Target, 8-oxo-dGTP diphosphatase from Treponema sp. J25: MRPGPLSFFVTSRTVVHSMNTIEVVAAIVYNDAAQILCTLRSHAMHNGGLWEFPGGKIEKGENPCEALQRELREELGIEVTLEKTPYGESQVPHGEAVIHLTAYKAYHRGGTFHLTEHAAYLWLDPAYLSSLRWSPADLPIVQKIYEGAPPFSS

Starting binder: MKKKTRKLKSDNLSPAEQLVVDALYDIFKKYPKNFKDIPPGEENLDKKSFKKYLDKFAKRFGVPVAEE

A model of the two together, with the target as the first chain:
């Protein structure tokens, strides 16, 4: 039986201080036409002018589903149902930290769009996602969606 | 009763609406045959002419509405 907390605490504190991770959840929201919800960050914010899947940080005491339901209501005014299993994830450098994004598939169920933080939303066929300029953390998720979709005929 | 839904007009786009229209036009230029809302035979529209069809895309996107 290892006293892992004491030994790992010292090493973990050193690693944590040298490599900070920001945990983010995002929703790949589908509508009834199988289009995916894309949101545009405001020019006044960091990553302005880049597209992203809606989401945010998990607050203390929330699970990912609770965080996403809250973020989608607050940011966009919409209601969704979420798949419980993550679709995919990414890790990208962000200054001295790492953004760890976990994406979940979701299905639009209601609400009236009311944008509080984003400059725009767009429902887009998955085949066209790569034509947008995406935030770096979202790019691996976009690429996974594209690789899993059948190519359309040109 | 109609809600206040702003109809898109090519000569009165907000900056955010223009960004969305630019993105849609870039996709159209790359995949013109996949835009079923554009009549057949018009695969080479310039952006000004493409904007004539913006009402057909109105449900695809939205921007923040200014409060009065």

All structures and binding effects described here are predictions from computer-built interfaces, not measurements.

## Trial 1: L19M+F61H

With L19M+F61H, the modelled interface deteriorates sharply. In the starting binder, the first parent, L19 on the first helix rests against target L40, and F61 on the second helix against target L122. The variant has no reliable placement on the target. A polar histidine may be a poor substitute for phenylalanine beside a leucine, but the two mutations cannot be judged separately.

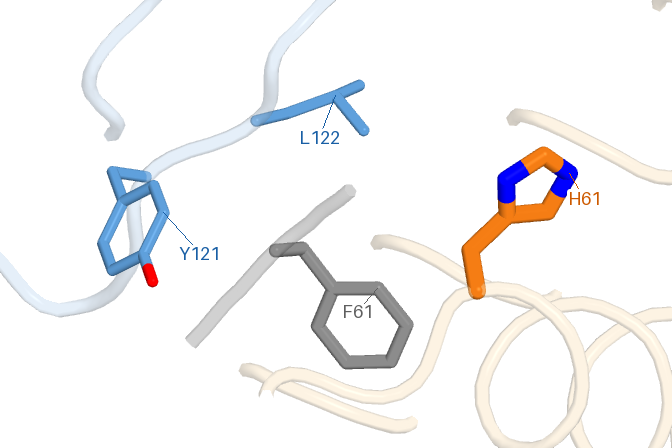
F61H near target Y121 and L122, overlaid on the parent complex, with the old side chain gray, the new one orange and target residues blue. Dashes in these pictures mark polar contacts in a single prediction; the description keeps to bonds found in a majority of the models.

## Trial 2: A23Y+E67Q

A23Y+E67Q comes out far behind in the prediction. Binder A23, in the first helix, only grazes target L132, while E67, in the tail, brushes target H114. How the variant would dock is uncertain. Crowding is a plausible cause, since tyrosine needs much more room than alanine.

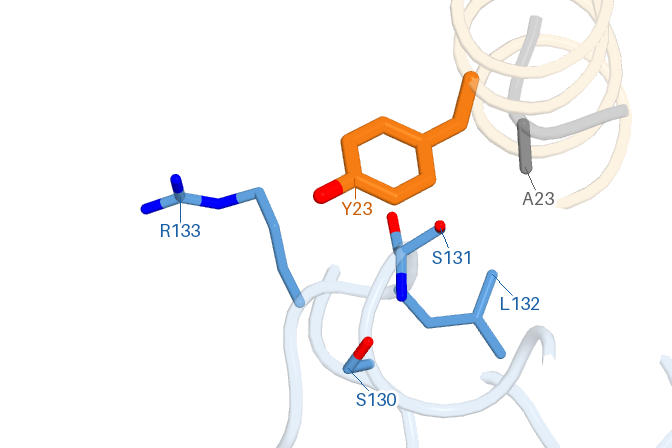
A23Y overlaid on the parent complex, beside target S130, S131, L132 and R133.

## Trial 3: A16I+L24K

A large predicted loss follows A16I+L24K. Both positions lie on the binder's first helix, where A16 meets target A119 and L24 meets target L122. No dependable complex emerges. Isoleucine adds bulk and lysine brings charge to a nonpolar contact, and either could be responsible.

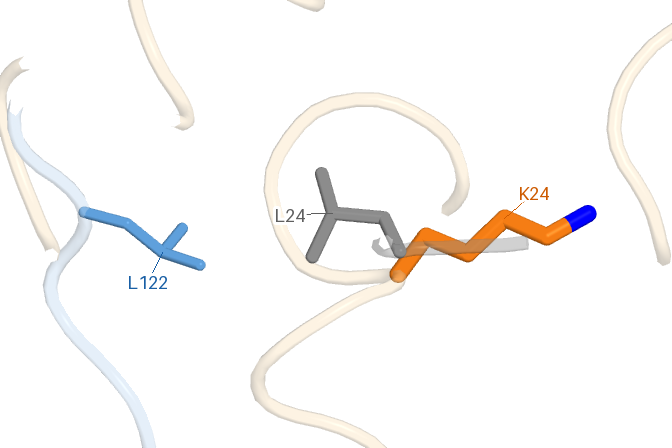
L24K next to target L122, superimposed on the parent complex.

## Trial 4: R60L+F61L

R60L+F61L is predicted to weaken binding greatly. Binder R60 forms a main-chain hydrogen bond with target W123, and F61 leans on target L122. The variant cannot be placed with confidence. Leucine could in principle keep both roles, so the contacts do not explain the loss, though this second setback involving F61 hints that its large ring matters.

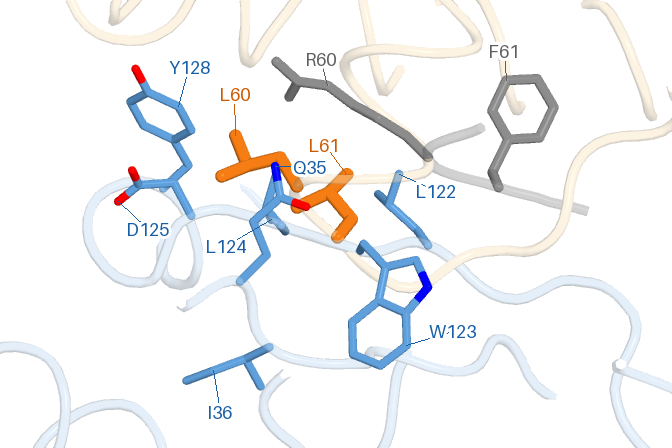
R60L+F61L overlaid on the parent complex, near target Q35, L122, W123, L124 and Y128.

## Trial 5: L19I+N34D

The modelled interface improves with L19I+N34D. Binder I19 keeps the contact that leucine made with target L40. In the loop after the binder's first helix, N34 lay against target F152, whereas D34 lies against target Y128 and hydrogen-bonds to it. A carboxylate is a good partner for a tyrosine hydroxyl, which may explain the gain, although neither mutation is tested alone. Both are carried into the new parent.

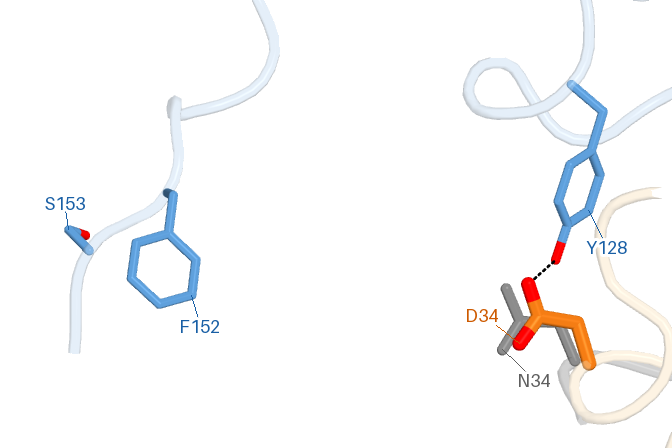
N34D with target Y128, F152 and S153.

## Trial 6: I27L+G62R

I27L+G62R falls far behind the parent in the prediction. Binder I27, on the first helix, nestles among target L124, Y128 and S131, and G62, in the loop after the second helix, pairs its backbone with target Y121. The variant's position is unresolved. The site around I27 may be sensitive to shape, or the loop may need glycine's flexibility.

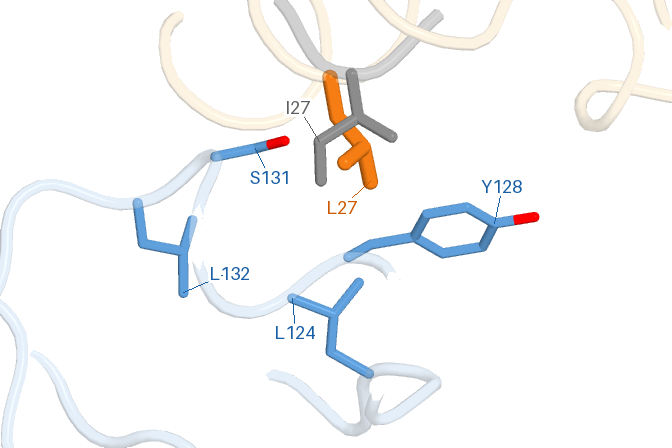
I27L among target L124, Y128, S131 and L132.

## Trial 7: A23P+L24M

For A23P+L24M, the prediction is a steep loss. Binder M24 retains leucine's contact with target L122 and also reaches target L124, while P23 skims target L122 instead of L132. The binder shifts, and its I19 leaves target L40. Proline lacks the amide hydrogen that a helix relies on, so a distorted first helix is a reasonable suspect.

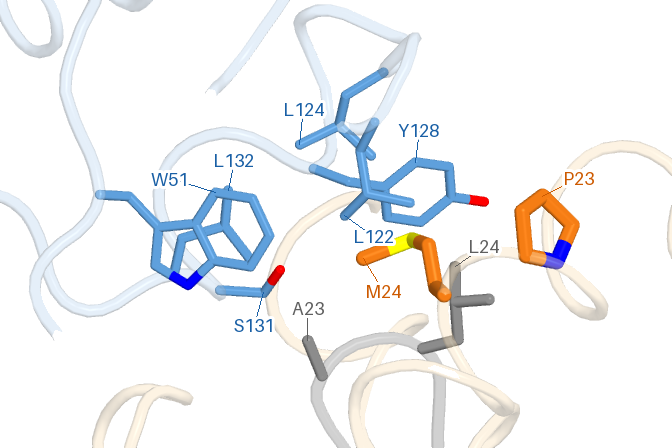
A23P+L24M with target W51, L122, L124, Y128, S131 and L132.

## Trial 8: I19S+I27T

The modelled interface deteriorates badly under I19S+I27T. Binder S19 still touches target L40 and adds a hydrogen bond to target H43. T27 stays against target Y128 and hydrogen-bonds to target S131, but loses target L124.

The binder also moves, breaking its backbone bonds to target W123 and Y121 and separating its F61 from target L122. The new hydrogen bonds apparently cannot make up for the lost packing and strand pairing.

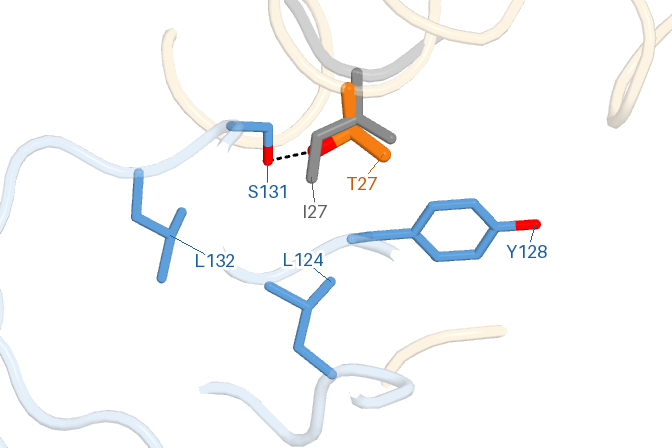
I27T beside target L124, Y128, S131 and L132.

## Trial 9: Y31H+P64M

Y31H+P64M is predicted to strengthen binding greatly. Binder H31, in the loop after the first helix, sits against target Y128 as tyrosine did. On the binder's strand, P64 touched target L115 and A119, whereas M64 lies against target Y121 and forms a backbone hydrogen bond with it.

The binder settles into a new position. Its R60, F61 and G62 give up their old contacts, while its K2 reaches target H114 and its K3 pairs with the backbone of target L115. Removing proline frees an amide hydrogen, which plausibly allows better strand pairing, though H31 may also contribute. This variant becomes the parent.

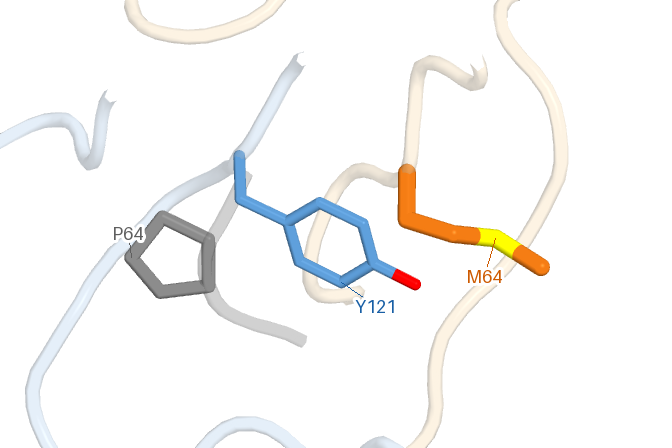
P64M at target Y121, with the previous binder overlaid on the new complex.

## Trial 10: I19M+A66L

I19M+A66L leaves the prediction essentially unchanged. Binder M19 keeps isoleucine's contacts with target L40 and G49, trading target W51 for H43. On the binder's strand, L66 touches target L115 and A119 and bonds to the latter's backbone, just as alanine does, so extra bulk seems to add little. The tolerance of M19 here also points toward F61H in trial 1, although that parent sat differently. Neither mutation is kept.

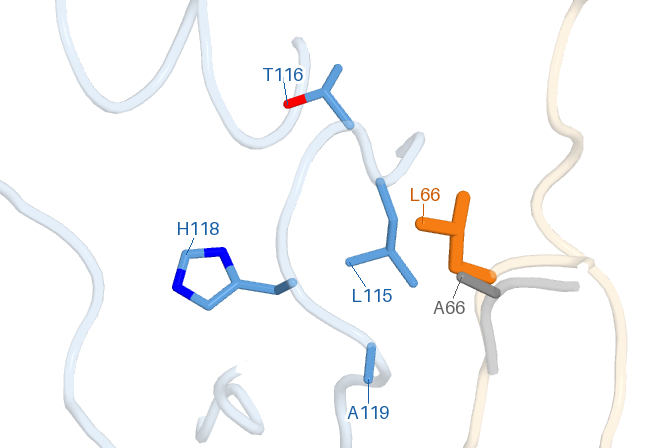
A66L near target L115, T116, H118 and A119.

## Trial 11: K30N+K48E

The prediction for K30N+K48E is about level with the parent. On the binder's first helix, K30 only skirts target S130 and S131, while the shorter N30 hydrogen-bonds to S131. Position 48, on the second helix, makes no lasting target contact with either charge. An added hydrogen bond need not help, perhaps because it replaces bonds to water. The parent stays.

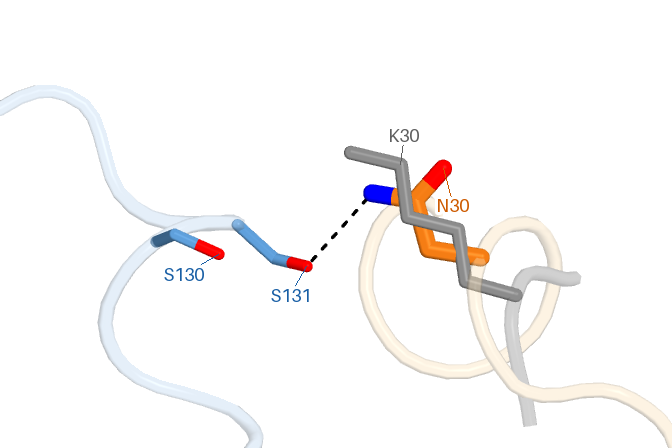
K30N beside target S130 and S131.

## Trial 12: I19E+M64G

Neither a gain nor a loss is predicted for I19E+M64G. Binder E19 keeps target L40, lets go of target G49 and W51, and forms a salt bridge with target R133. G64 loses methionine's packing against target Y121 but preserves the backbone bond. The changes may offset each other, but the result fits the idea that position 64 works mainly through its backbone. The parent is retained.

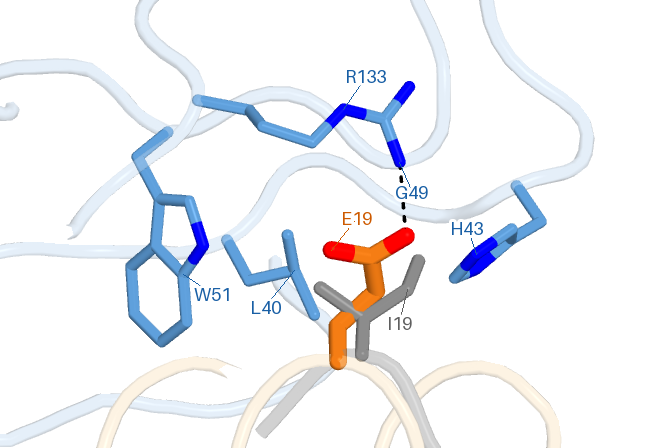
I19E with target L40, H43, G49, W51 and R133.

## Trial 13: F61R+E68Q

F61R+E68Q brings a large predicted loss. In the current parent, binder F61 lies against target W123, L124 and Y128 and bonds to the backbone of W123. R61 makes only glancing contacts, and binder F35 also loses target Y128. The terminal E68 hardly touches target H43, and Q68 has no stable partner. The likelier cause is therefore F61R, which puts a flexible, charged chain where a ring covered a largely nonpolar patch.

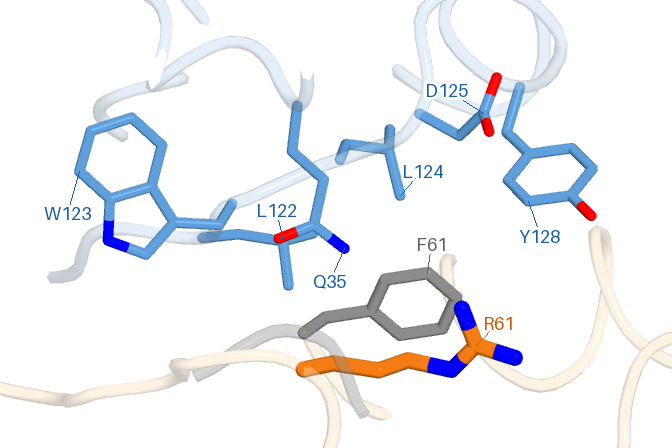
F61R near target Q35, W123, L124 and Y128.

## Trial 14: T5V+K30N

T5V+K30N comes out ahead in the prediction. In the binder's N-terminal loop, T5 touched target L115, while V5 fits against target F113, H114 and L115. Binder N30 again hydrogen-bonds to target S131. Elsewhere, binder A23 gains target W51, and K3 sheds some contacts with target L115 and T116.

Because K30N made no clear difference in trial 11, T5V probably supplies the gain. Valine keeps threonine's branched shape but swaps its hydroxyl for a methyl, which suits phenylalanine and leucine neighbors. Both mutations enter the parent.

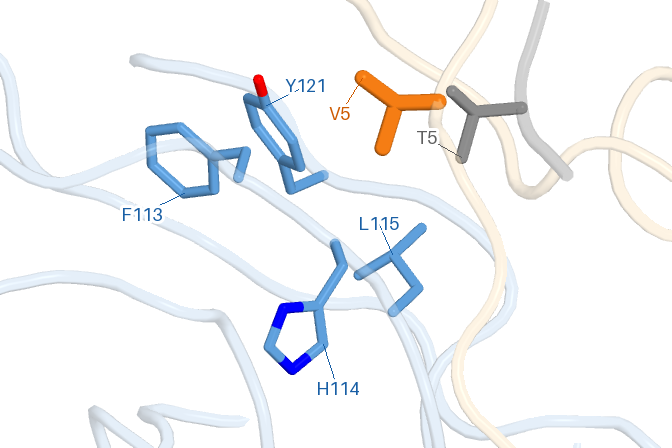
T5V with target F113, H114, L115 and Y121.

## Trial 15: M1I+K3E

M1I+K3E is predicted to weaken binding. Binder M1 brushes target L115 and T116, and K3 pairs with the backbone of L115, but neither replacement holds a contact. Binder K2 and V5 also lose target H114, and V5 loses target F113. The N-terminus seems to peel away, possibly because of the charge reversal, although no lost salt bridge accounts for it.

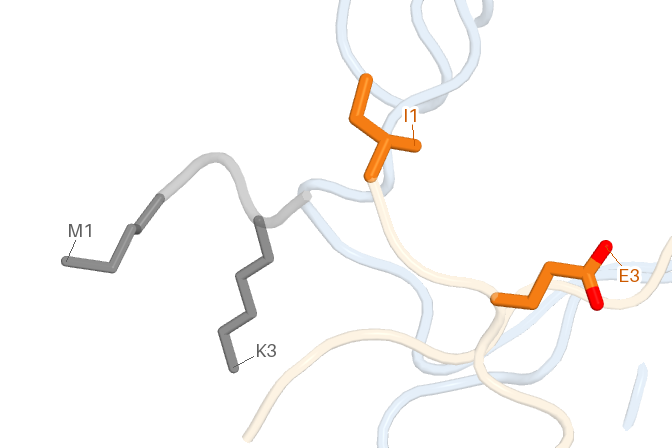
M1I+K3E, with the parent overlaid on the variant complex and no target residue close enough to show.

## Trial 16: A23G+R60Q

The modelled interface holds roughly steady with A23G+R60Q. Binder G23 gives up alanine's contact with target W51, while I27 picks up target L132. R60 now only grazes target Q35, so its replacement by a glutamine with no steady partner has little to disrupt. Position 23 tolerates shrinking here, consistent with the earlier trouble arising from bulk or helix distortion. The parent is unchanged.

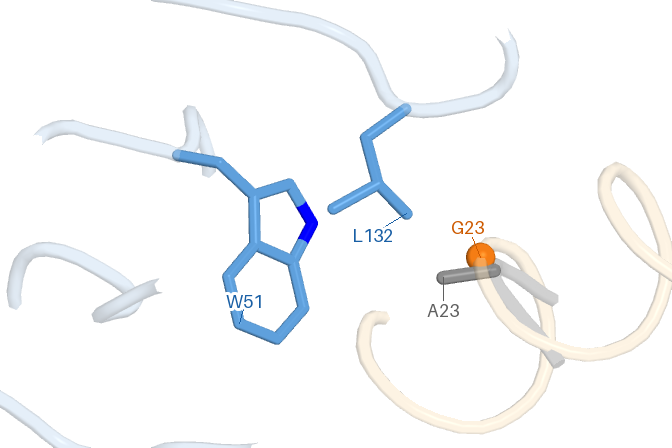
A23G near target W51 and L132.

## Trial 17: V5Y+N30Y

With V5Y+N30Y, the design slips behind in the prediction. Binder Y5 loses valine's contacts with target F113, H114 and L115, and Y30 loses asparagine's hydrogen bond to target S131. Binder A23 and I27 also part from target W51 and S131, respectively. Neither tyrosine finds a lasting partner, suggesting that the rings fit these sites poorly.

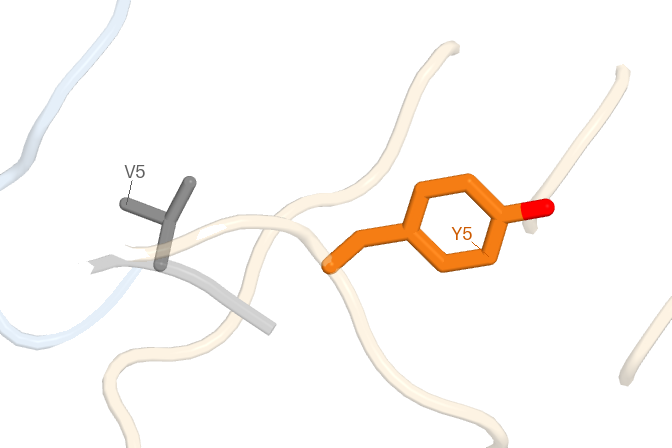
V5Y, with the parent overlaid on the variant complex and no target residue near enough to draw.

## Trial 18: K3A+V5M

K3A+V5M yields a predicted loss. Binder M5 keeps all of valine's partners and extends to target Y121, but A3 loses the backbone bond to target L115 and scarcely touches it. Lysine may help hold the N-terminus in place, since both of its replacements lose that bond. Methionine's flexibility could also carry a cost. Neither mutation is carried forward.

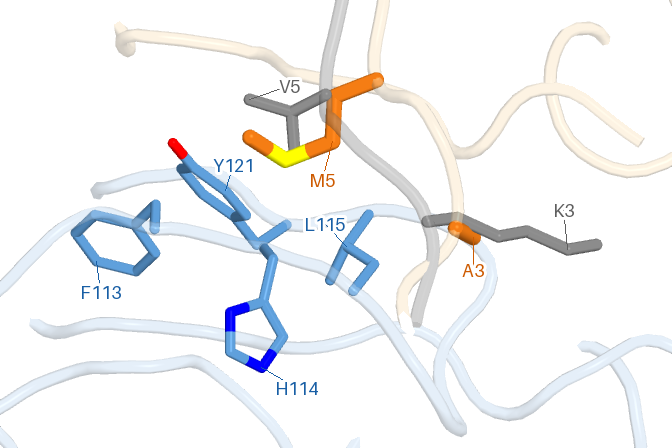
K3A+V5M beside target F113, H114, L115 and Y121.

## The final design

The best design overall is the trial 14 variant, which carries T5V+L19I+K30N+Y31H+N34D+P64M. It comes out far ahead of the starting binder in the prediction, and its interface is modelled with confidence.

Final binder: MKKKVRKLKSDNLSPAEQIVVDALYDIFKNHPKDFKDIPPGEENLDKKSFKKYLDKFAKRFGVMVAEE

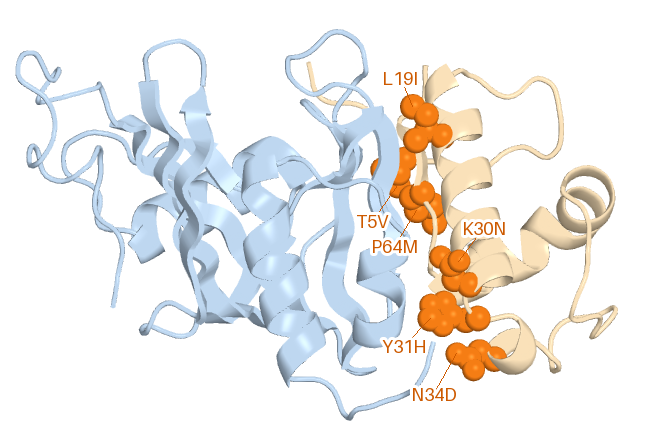
The whole final complex, with the target pale blue, the binder pale orange and the side chains that differ from the start as orange spheres.

## What this target wants

The predictions favor a binder that covers the patch around target W123, L124 and Y128 with large nonpolar side chains. Binder F61 and I27 do this, and every variant that replaces either falls far behind. Binder H31, D34 and F35 also gather around target Y128, with the aspartate supplying a hydrogen bond.

The predictions also favor backbone pairing, with binder positions 61, 64 and 66 bonded to target W123, Y121 and A119. Position 64 appears to need a free amide more than a particular side chain. At the binder's N-terminus, a compact nonpolar residue such as V5 suits target F113, H114 and L115, and K3 is worth keeping. On the binder's first helix, V20 and a small residue at 23 face target W51, while position 19, against target L40, accepts isoleucine, methionine or glutamate.

Since mutations come in pairs, the cautions are inferences. The predictions argue against proline at binder positions 23 and 64, tyrosine at 5, 23 and 30, charge at 24 and 61, and trading nonpolar packing at 27 for a hydrogen bond.